Client: Which surface of the target does this binder cover?

Consultant: A patch of helices and neighbouring loops, mostly near the C-terminal end of a bacterial xylose isomerase-like TIM barrel domain-containing protein. All structures and binding outcomes discussed here are computed, not measured.

Client: The target sequence is MNISIASYSFHGMFNQQEIDLFGYLESLKYRYHVNGADIWNIMLASYDEEYLRKIKKHMDQKEIHLANLCVDGAHVWEQEPELREKNYQHALTNLRAAEVLEAQTVRIDMGGHDLDMSDEQFEYTVKRYKEYAHRAEEGGYRVGPENHWGTSRVPENIKKLVEAVDSPAFGILLHLENWDVDKENGDRLCAQYAFHTHFAAWVLPRYEEKINHLIDAGYKGHFSVEHHSGKNEYVEAEWQLANIRRILTHLTNKAN

The starting design, a 91-residue minibinder, is MSDLDEILGEDYSGDELEEVEEELDEELDSILERFAPKVERYVELTEELPNTGKVDEDESDEIYDESQPVDEEVADLNDKIDRVQEARRRR

This is the structural model for those sequences.
């Protein structure tokens, strides 16, 4: 079963210096018995190769694979060209980190605050993601945005982007129910583009429905717990995990 | 319109919203503490499949049925907490 827990689920403890990335890996192995990591890049203490190889060694020793590197701080589109360039360099740094850590997927946000994209925004965004997707294809991983902020919360914008980038390495991290337009259908419309998923606590009653829709769409990625409140994180993440495990176990029994 | 919708539509201060958030979190903690033994049992059931190829479907179905109302409360409280946290960031 392809299950992961986003390290962002422990951002409250991380911000209080109660956990670091190694503690997250310990928790995956010994508390949760989950072998898929989903690393929020803010928890990386460094991008130095020595540090990244140390992380990779710890993951290998625990039999943990990197399902996703979730990259903050690299929005493709920004109004200011200098910020676009800064974000581009940060994206390249994280793609190298993902390659050292052997990430299966990399989320890089598309940026944009408005629900509509200007022609300039769209053309720039497509150009940059074509570059990332080419690199990802050569590296054997997938890359793309999440329906996360502003422009990305519109299913039609995701559709236009995926079609324009036109790469088997390109897709999305699907954040379930996180749409500003067509919330009723957004998940179903975009399931075909998903290479990774985030399951928030507010989706709990609909986890089985969402998992069935993903499987029916041919989804082969991870079902990743993402807890958001910064409070009681170990217990609340465990509740979300237990629900995903129960559903996947039930569906596996039916298939056998 | 829910009570939270009214609170978020008013000029509550960041400190007042913090108190609302703490009350919501306490309610959520109480629910999860009541159901902690079931969380542990879910983990045990889901670990059996790799070793045996089989899970006790009657017990799994019973826990699933008992969890549905709890899942709704947990989801609702997490949604409310998220909305309060968003409002606090704007203040």
């Amino acid at each position: 079963m392809n299950i992961s827990i986003a390290s962002y689920s422990f951002h409250g403890m991380f911000n209080q210096q109660e956990i670091d990335l190694f503690g997250y890996l310990e928790s995956l192995k010994y508390r949760y018995h989950v072998n898929g990591a989903d690393i929020w890049n803010i928890m990386l203490a460094s991008y130095d190769e020595e540090y990244l190889r140390k992380i990779k060694k710890h993951m290998d020793q625990k039999e943990i694979h990197l399902a996703n590197l979730c990259v903050d701080g690299a929005h493709v589109w920004e109004q200011e060209p200098e910020l676009r360039e800064k974000n581009y360099q940060h994206a390249l740094t994280n793609l190298r980190a993902a390659e050292v850590l052997e990430a299966q997927t990399v989320r890089i946000d598309m940026g944009g605050h408005d629900l509509d994209m200007s022609d300039e925004q769209f053309e720039y965004t497509v150009k940059r993601y074509k570059e990332y997707a080419h690199r990802a294809e050569e590296g054997g991983y997938r890359v793309g945005p999440e329906n996360h902020w502003g422009t990305s919360r519109v299913p039609e914008n995701i559709k236009k982007l995926v079609e324009a980038v036109d790469s088997p390495a390109f897709g999305i991290l699907l954040h379930l129910e996180n749409w500003d337009v067509d919330k009723e259908n957004g998940d179903r419309l975009c399931a075909q583009y998903a290479f990774h998923t985030h399951f928030a606590a507010w989706v709990l009653p609909r986890y089985e429905e969402k998992i069935n829709h993903l499987i029916d769409a041919g989804y082969k990625g991870h079902f990743s717990v993402e807890h958001h409140s910064g409070k009681n994180e170990y217990v609340e993440a465990e509740w979300q995990l237990a629900n995903i495990r129960r559903i996947l176990t039930h569906l596996t029994n039916k298939a056998n | 319109m829910s009570d939270l919708d009214e609170i978020l539509g008013e000029d509550y201060s960041g400190d007042e919203l913090e108190e609302v958030e703490e009350e919501l979190d306490e309610e959520l903690d109480s629910i999860l503490e009541r159901f902690a033994p079931k969380v542990e049992r879910y983990v045990e059931l889901t670990e059996e499949l790799p070793n045996t190829g089989k899970v006790d479907e009657d017990e799994s179905d019973e826990i699933y049925d008992e969890s549905q109302p709890v899942d709704e409360e947990v989801a609702d409280l997490n949604d409310k907490i998220d909305r309060v946290q968003e409002a606090r960031r704007r203040r």

How do they meet?

Consultant: The binder's second and third helices lie across target Trp202, Leu204, Pro205 and Trp239, with charged target residues such as Lys231, Glu236, Arg245 and Arg246 nearby. Each candidate is compared with the template, the best design so far.

Client: Tell me what swapping binder Leu28 to Val, Leu32 to Glu and Ala75 to Ser does to predicted affinity.

Consultant: Lowers it sharply. Both second-helix leucines rest against target Glu236, and third-helix Ala75 against target Trp202 and Pro205. The candidate has no reliable bound arrangement, so repulsion between Glu32 and Glu236 is only a guess.

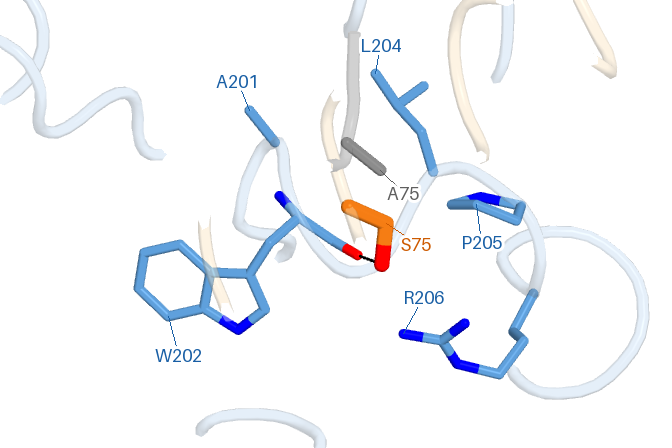
Binder Ala75 to Ser near target Trp202 and Pro205, with the old side chain gray, the new one orange and target residues blue. Each close-up shows one of several predicted models, with close polar atoms joined by dashes; the discussion ignores those that don't recur across predictions.

Client: Is predicted binding worse or better with Thr46 to Tyr, Asn78 to Tyr and Gln85 to His?

Consultant: Much worse. In the template, second-helix Thr46 meets target Arg245 and Arg246. On the third helix, Asn78 touches target Ala201 and Gln85 hydrogen-bonds to the backbone of target Ser229. The rings may be too bulky, but again no convincing complex emerges to show it.

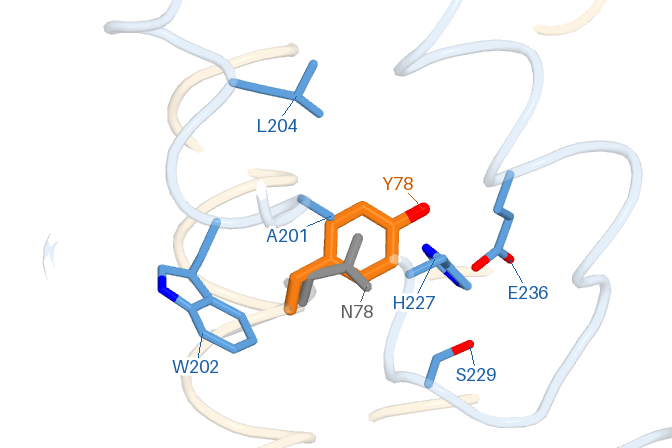
Binder Asn78 to Tyr near target Ala201, Trp202 and Glu236.

Client: What is the predicted binding consequence of Asp25 to Ala with Leu32 to Arg?

Consultant: Decline. Second-helix Ala25 still touches target Lys231 and removes a negative charge near target Glu236, while Arg32 forms a salt bridge with that glutamate. Both look helpful, but binder Asp29 loses its hydrogen bond to target Asn232, which may offset them.

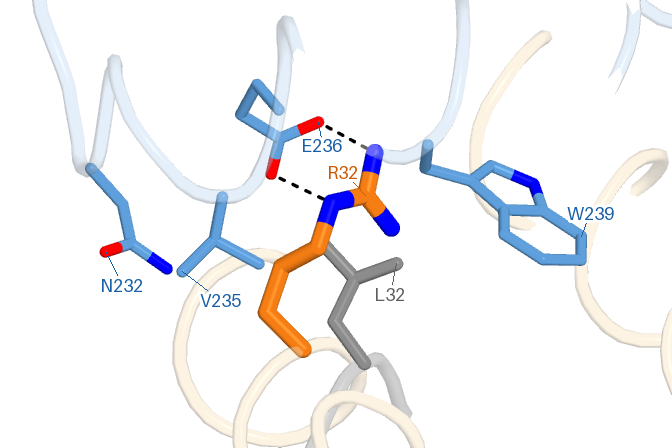
Binder Leu32 to Arg near target Val235 and Glu236.

Client: What verdict would you give Glu21 to Lys, Tyr42 to Trp and Glu57 to Lys?

Consultant: Unfavourable; predicted binding goes down. On the second helix, Lys21 trades a salt bridge with target Lys231 for a hydrogen bond to the target's Ser229 backbone, and Trp42 adds target Asn243 to the tyrosine's contacts with Ala242 and Arg246. Third-helix position 57 loses its faint touch on target Asn253. The lost charge pair is a plausible cost.

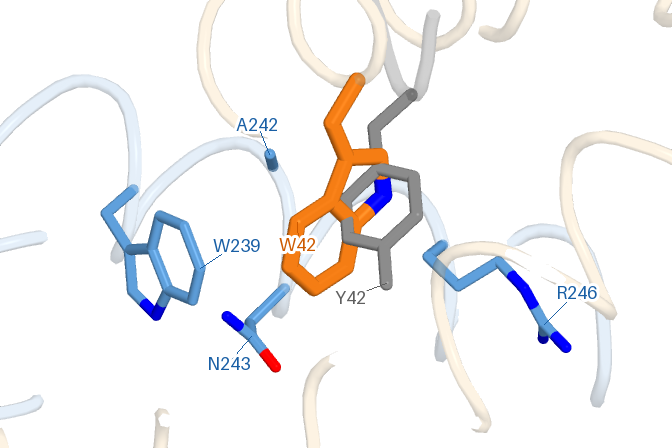
Binder Tyr42 to Trp near target Ala242, Asn243 and Arg246.

Client: This may be basic, but what do Tyr42 to Phe, Asp61 to Glu and Asn78 to Asp do to predicted affinity?

Consultant: Reduce it. Phe42 additionally reaches target Trp239 and Asn243, while third-helix position 61 stays at the fringe, near target His250. Asp78 brings a negative charge close to target Glu236, and that repulsion could outweigh the extra packing.

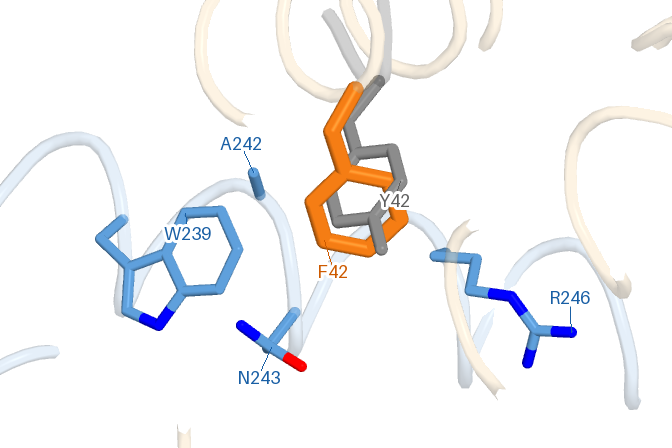
Binder Tyr42 to Phe near target Trp239, Ala242, Asn243 and Arg246.

Client: Tell me what Val39 to Met and Asp71 to Asn do to predicted affinity.

Consultant: Raise it greatly. Second-helix Met39 lies against target Trp239, as the valine does, but with a longer, more flexible side chain. Third-helix Asn71 keeps the aspartate's hydrogen bond to Trp239, adds one to target Asn243, and nestles against target Leu204 and Pro205. A neutral amide, which both donates and accepts hydrogen bonds, probably suits these nonpolar surroundings better than a charge. Binder Asp25 also gains a salt bridge with target Lys231. The swaps share the credit, and both enter the template.

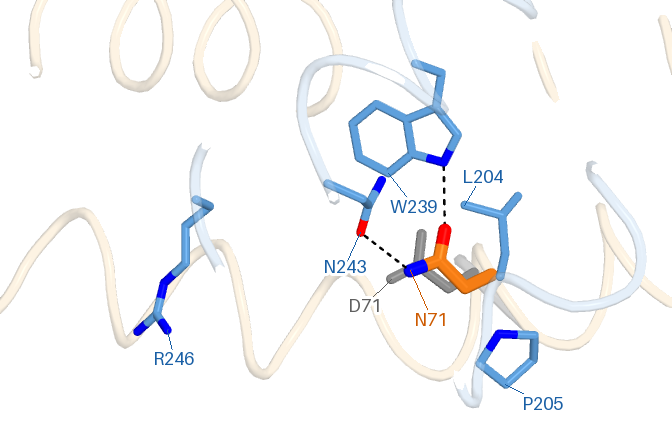
Binder Asp71 to Asn among target Leu204, Pro205, Trp239 and Asn243.

Client: Is predicted binding worse or better with Leu32 to Gln, Asp61 to Gly and Ala75 to Gly?

Consultant: Neither; about the same. Gln32 loosens from target Asn232 and Glu236, Gly61 gives up the template's salt bridge with target Arg246, and Gly75 only grazes target Trp202 and Pro205. New packing, from binder Val55 on target Thr249 and binder Tyr64 on target Ile247, may compensate. The template stays.

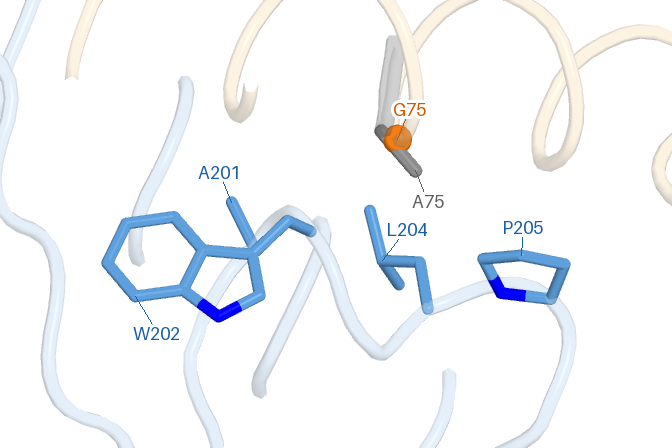
Binder Ala75 to Gly near target Trp202 and Pro205.

Client: What is predicted for binding with Asp25 to Leu, Leu28 to Val and Met39 to Ile?

Consultant: Decline. Leu25 touches target Lys231 but cannot pair with its charge, and binder Glu21 loses its bridge to that lysine too. Position 28 still only brushes target Glu236, and Ile39 still meets target Trp239, so the lost charge pairing is the likelier explanation.

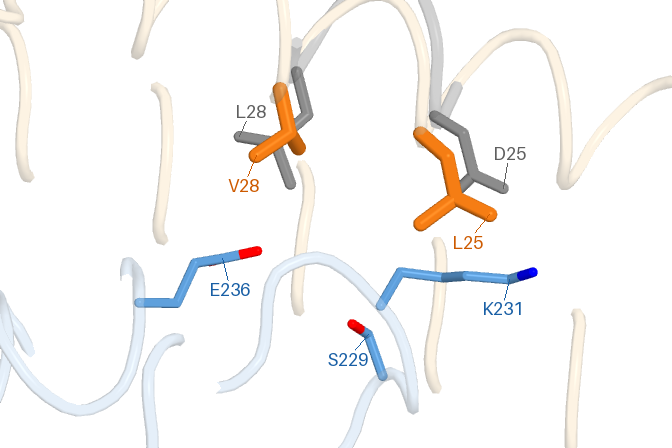
Binder Asp25 to Leu and Leu28 to Val near target Lys231 and Glu236.

Client: Your verdict on Tyr64 to Leu with Asp79 to Val?

Consultant: Unfavourable; predicted binding drops. Both are on the third helix. Leu64 keeps contact with target Arg246 but loses the tyrosine's hydrogen bond to target Glu208, along with the flat ring that suits an arginine neighbour. Val79 touches target Trp202, as the aspartate does. Binder Asp25 also loses its bridge to target Lys231, leaving several possible causes.

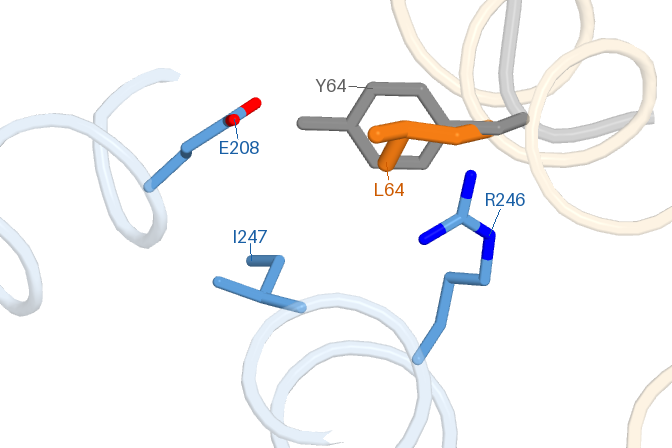
Binder Tyr64 to Leu near target Glu208 and Arg246.

Client: Another simple question: what do Val74 to Arg and Asp79 to Glu do to predicted affinity?

Consultant: Reduce it heavily. Third-helix Val74 sits against target Leu204, whereas Arg74 instead touches target Trp239 and forms a salt bridge with Glu236. Binder Asn78 loses its hydrogen bond to that glutamate, and Glu79 stays on target Trp202. The new bridge seems a poor exchange for a close nonpolar fit.

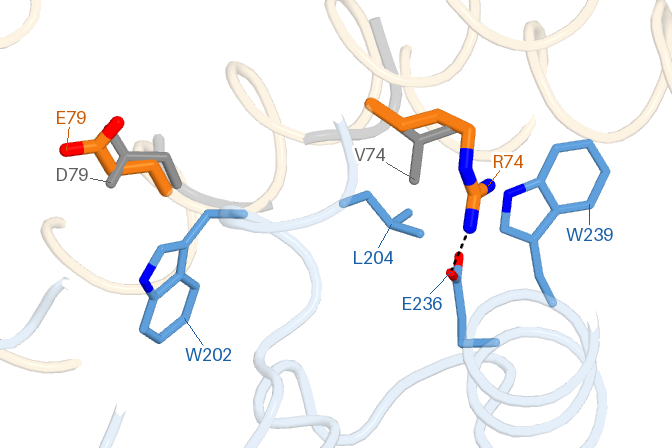
Binder Val74 to Arg and Asp79 to Glu near target Trp202, Leu204, Glu236 and Trp239.

Client: Tell me what Glu10 to Ser, Pro50 to Glu and Asn51 to Phe do to predicted affinity.

Consultant: Raise it. Loop position 10 has no lasting target contact either way. On the second helix, Pro50 only brushes target Met1, whereas Glu50 packs against it and forms a salt bridge with target Arg245. Phe51 lays a ring against target His33, where the asparagine has no steady partner. This wider footprint probably explains the gain, and all three swaps join the template.

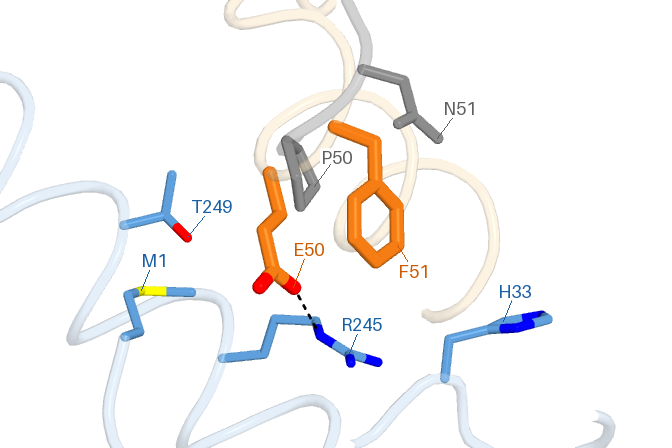
Binder Pro50 to Glu and Asn51 to Phe near target Met1, His33 and Arg245.

Client: Is predicted binding worse or better with Glu40 to His and Tyr64 to Trp?

Consultant: Neither; essentially unchanged. Second-helix position 40 stays out of steady contact. Trp64 loses the hydrogen bond to target Glu208 but spreads its larger ring over target Asn243, Arg246 and Ile247, apparently an even trade. Neither swap is kept from this candidate.

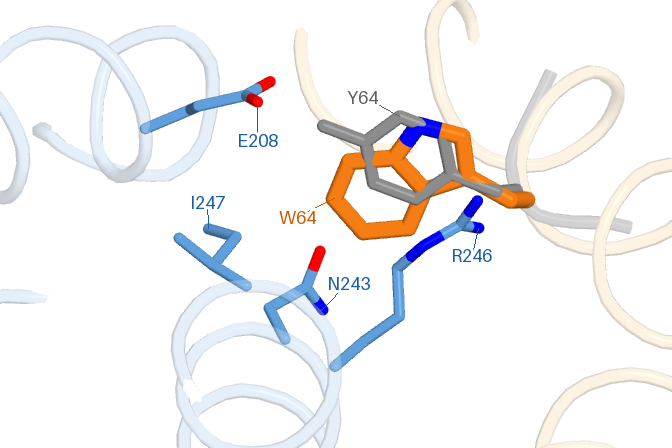
Binder Tyr64 to Trp near target Glu208, Asn243, Arg246 and Ile247.

Client: A verdict on the predicted binding consequence of Glu50 to Ala with Ala75 to Lys?

Consultant: Collapse. Ala50 cannot form the salt bridge with target Arg245, and Lys75 puts a long, charged chain where a methyl group meets target Trp202 and Pro205. Crowding is plausible, but without a trustworthy bound structure it remains an inference.

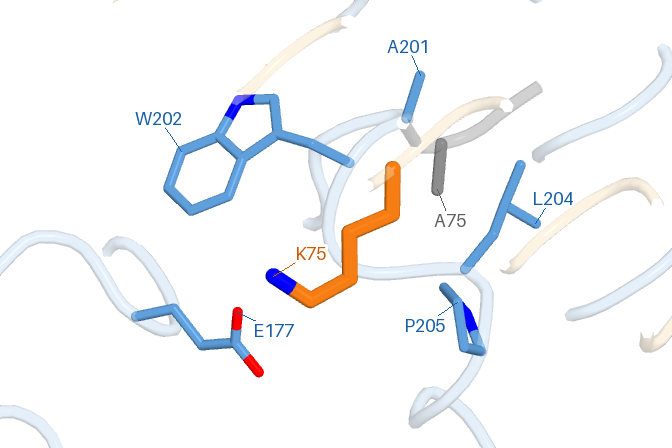
Binder Ala75 to Lys near target Trp202 and Pro205.

Client: What is the verdict on Leu32 to Lys with Phe35 to Ala?

Consultant: Unfavourable; predicted binding falls. Lys32 exchanges packing on target Asn232 and Glu236 for a salt bridge with the latter, while binder Asp29 and Asn78 lose their hydrogen bonds to those residues. Second-helix Phe35 rests on target Trp239, and alanine loses that contact. Uncovering the tryptophan probably contributes.

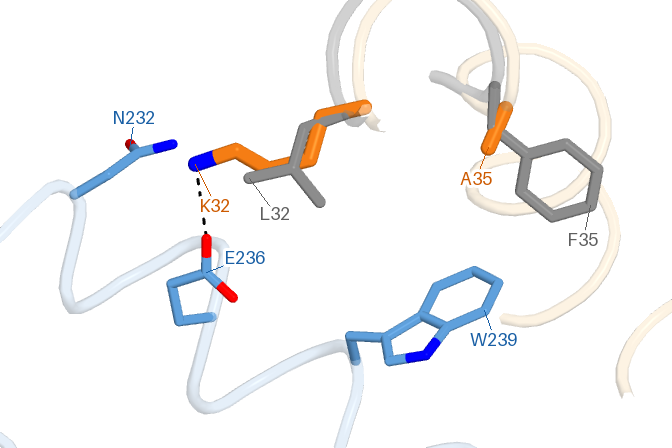
Binder Leu32 to Lys and Phe35 to Ala near target Asn232, Glu236 and Trp239.

Client: Plainly put, what do Glu21 to Met, Glu50 to Asp and Asp61 to Pro do to predicted affinity?

Consultant: Reduce it steeply. Met21 loses the salt bridge with target Lys231, and Pro61 the one with target Arg246. The shorter Asp50 still pairs with target Arg245 but leaves target Met1. Since the Gly61 candidate holds level without the Arg246 bridge, that loss alone is an unlikely explanation; proline may also distort the third helix.

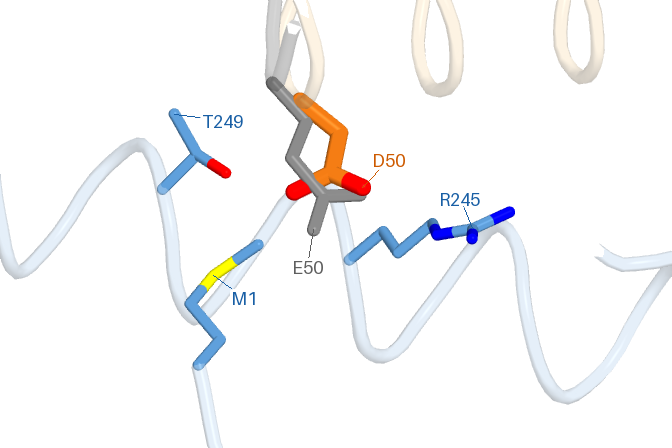
Binder Glu50 to Asp near target Met1 and Arg245.

Client: Tell me what Ala36 to Gly, Thr46 to Leu and Tyr64 to Trp do to predicted affinity.

Consultant: Raise it. Second-helix position 36 has no steady target contact before or after. Leu46 drops the threonine's contact with target Arg245 but keeps Ala242 and Arg246, where a larger nonpolar side chain may fit better. Trp64 again trades target Glu208 for packing on Asn243, Arg246 and Ile247. It brings no gain alongside His40, so the benefit may come from Leu46, Gly36 or the combination. All three are kept.

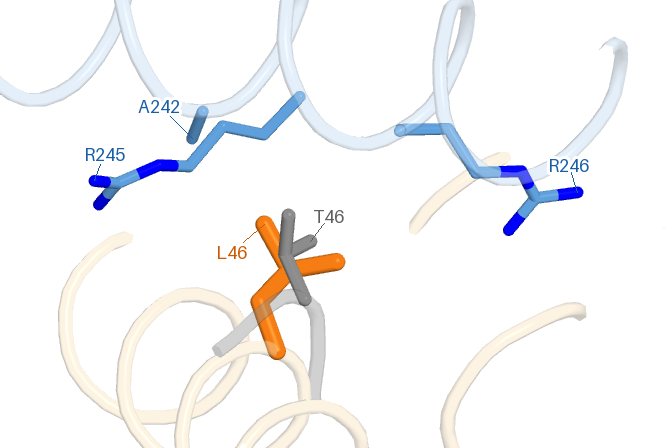
Binder Thr46 to Leu near target Ala242, Arg245 and Arg246.

Client: Which design is best overall?

Consultant: That one, predicted to bind far better than the start, with a confidently modelled interface. It carries Ser10, Gly36, Met39, Leu46, Glu50, Phe51, Trp64 and Asn71.

Its sequence is MSDLDEILGSDYSGDELEEVEEELDEELDSILERFGPKMERYVELLEELEFTGKVDEDESDEIWDESQPVNEEVADLNDKIDRVQEARRRR

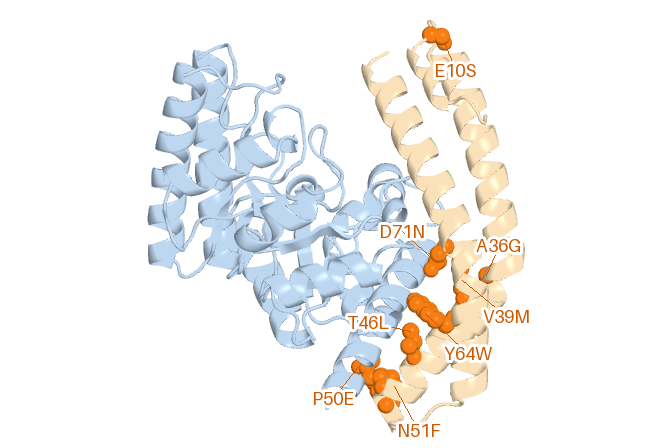
The whole final complex, with the target pale blue, the binder pale orange and side chains that differ from the start as orange spheres.

Client: So what does this target want from a binder?

Consultant: The predictions favor surrounding target Trp239 with binder Phe35, Met39 and Tyr42, plus a neutral hydrogen-bonding amide at 71. They favor compact side chains at binder 74 and 75, against target Leu204, Trp202 and Pro205, and leucine at 46 with an aromatic ring at 64, around target Arg246. Toward the edges, they favor acids at binder 21 and 25 for target Lys231, with Glu50 and Phe51 as useful additions, though neither is among the final model's main contacts.

They disfavor charges at binder 32 and 78, near target Glu236, long basic side chains at 74 and 75, and proline at 61. Every candidate that adds a salt bridge to Glu236 is predicted to bind worse. Because the swaps come in groups, these preferences are inferences about each position.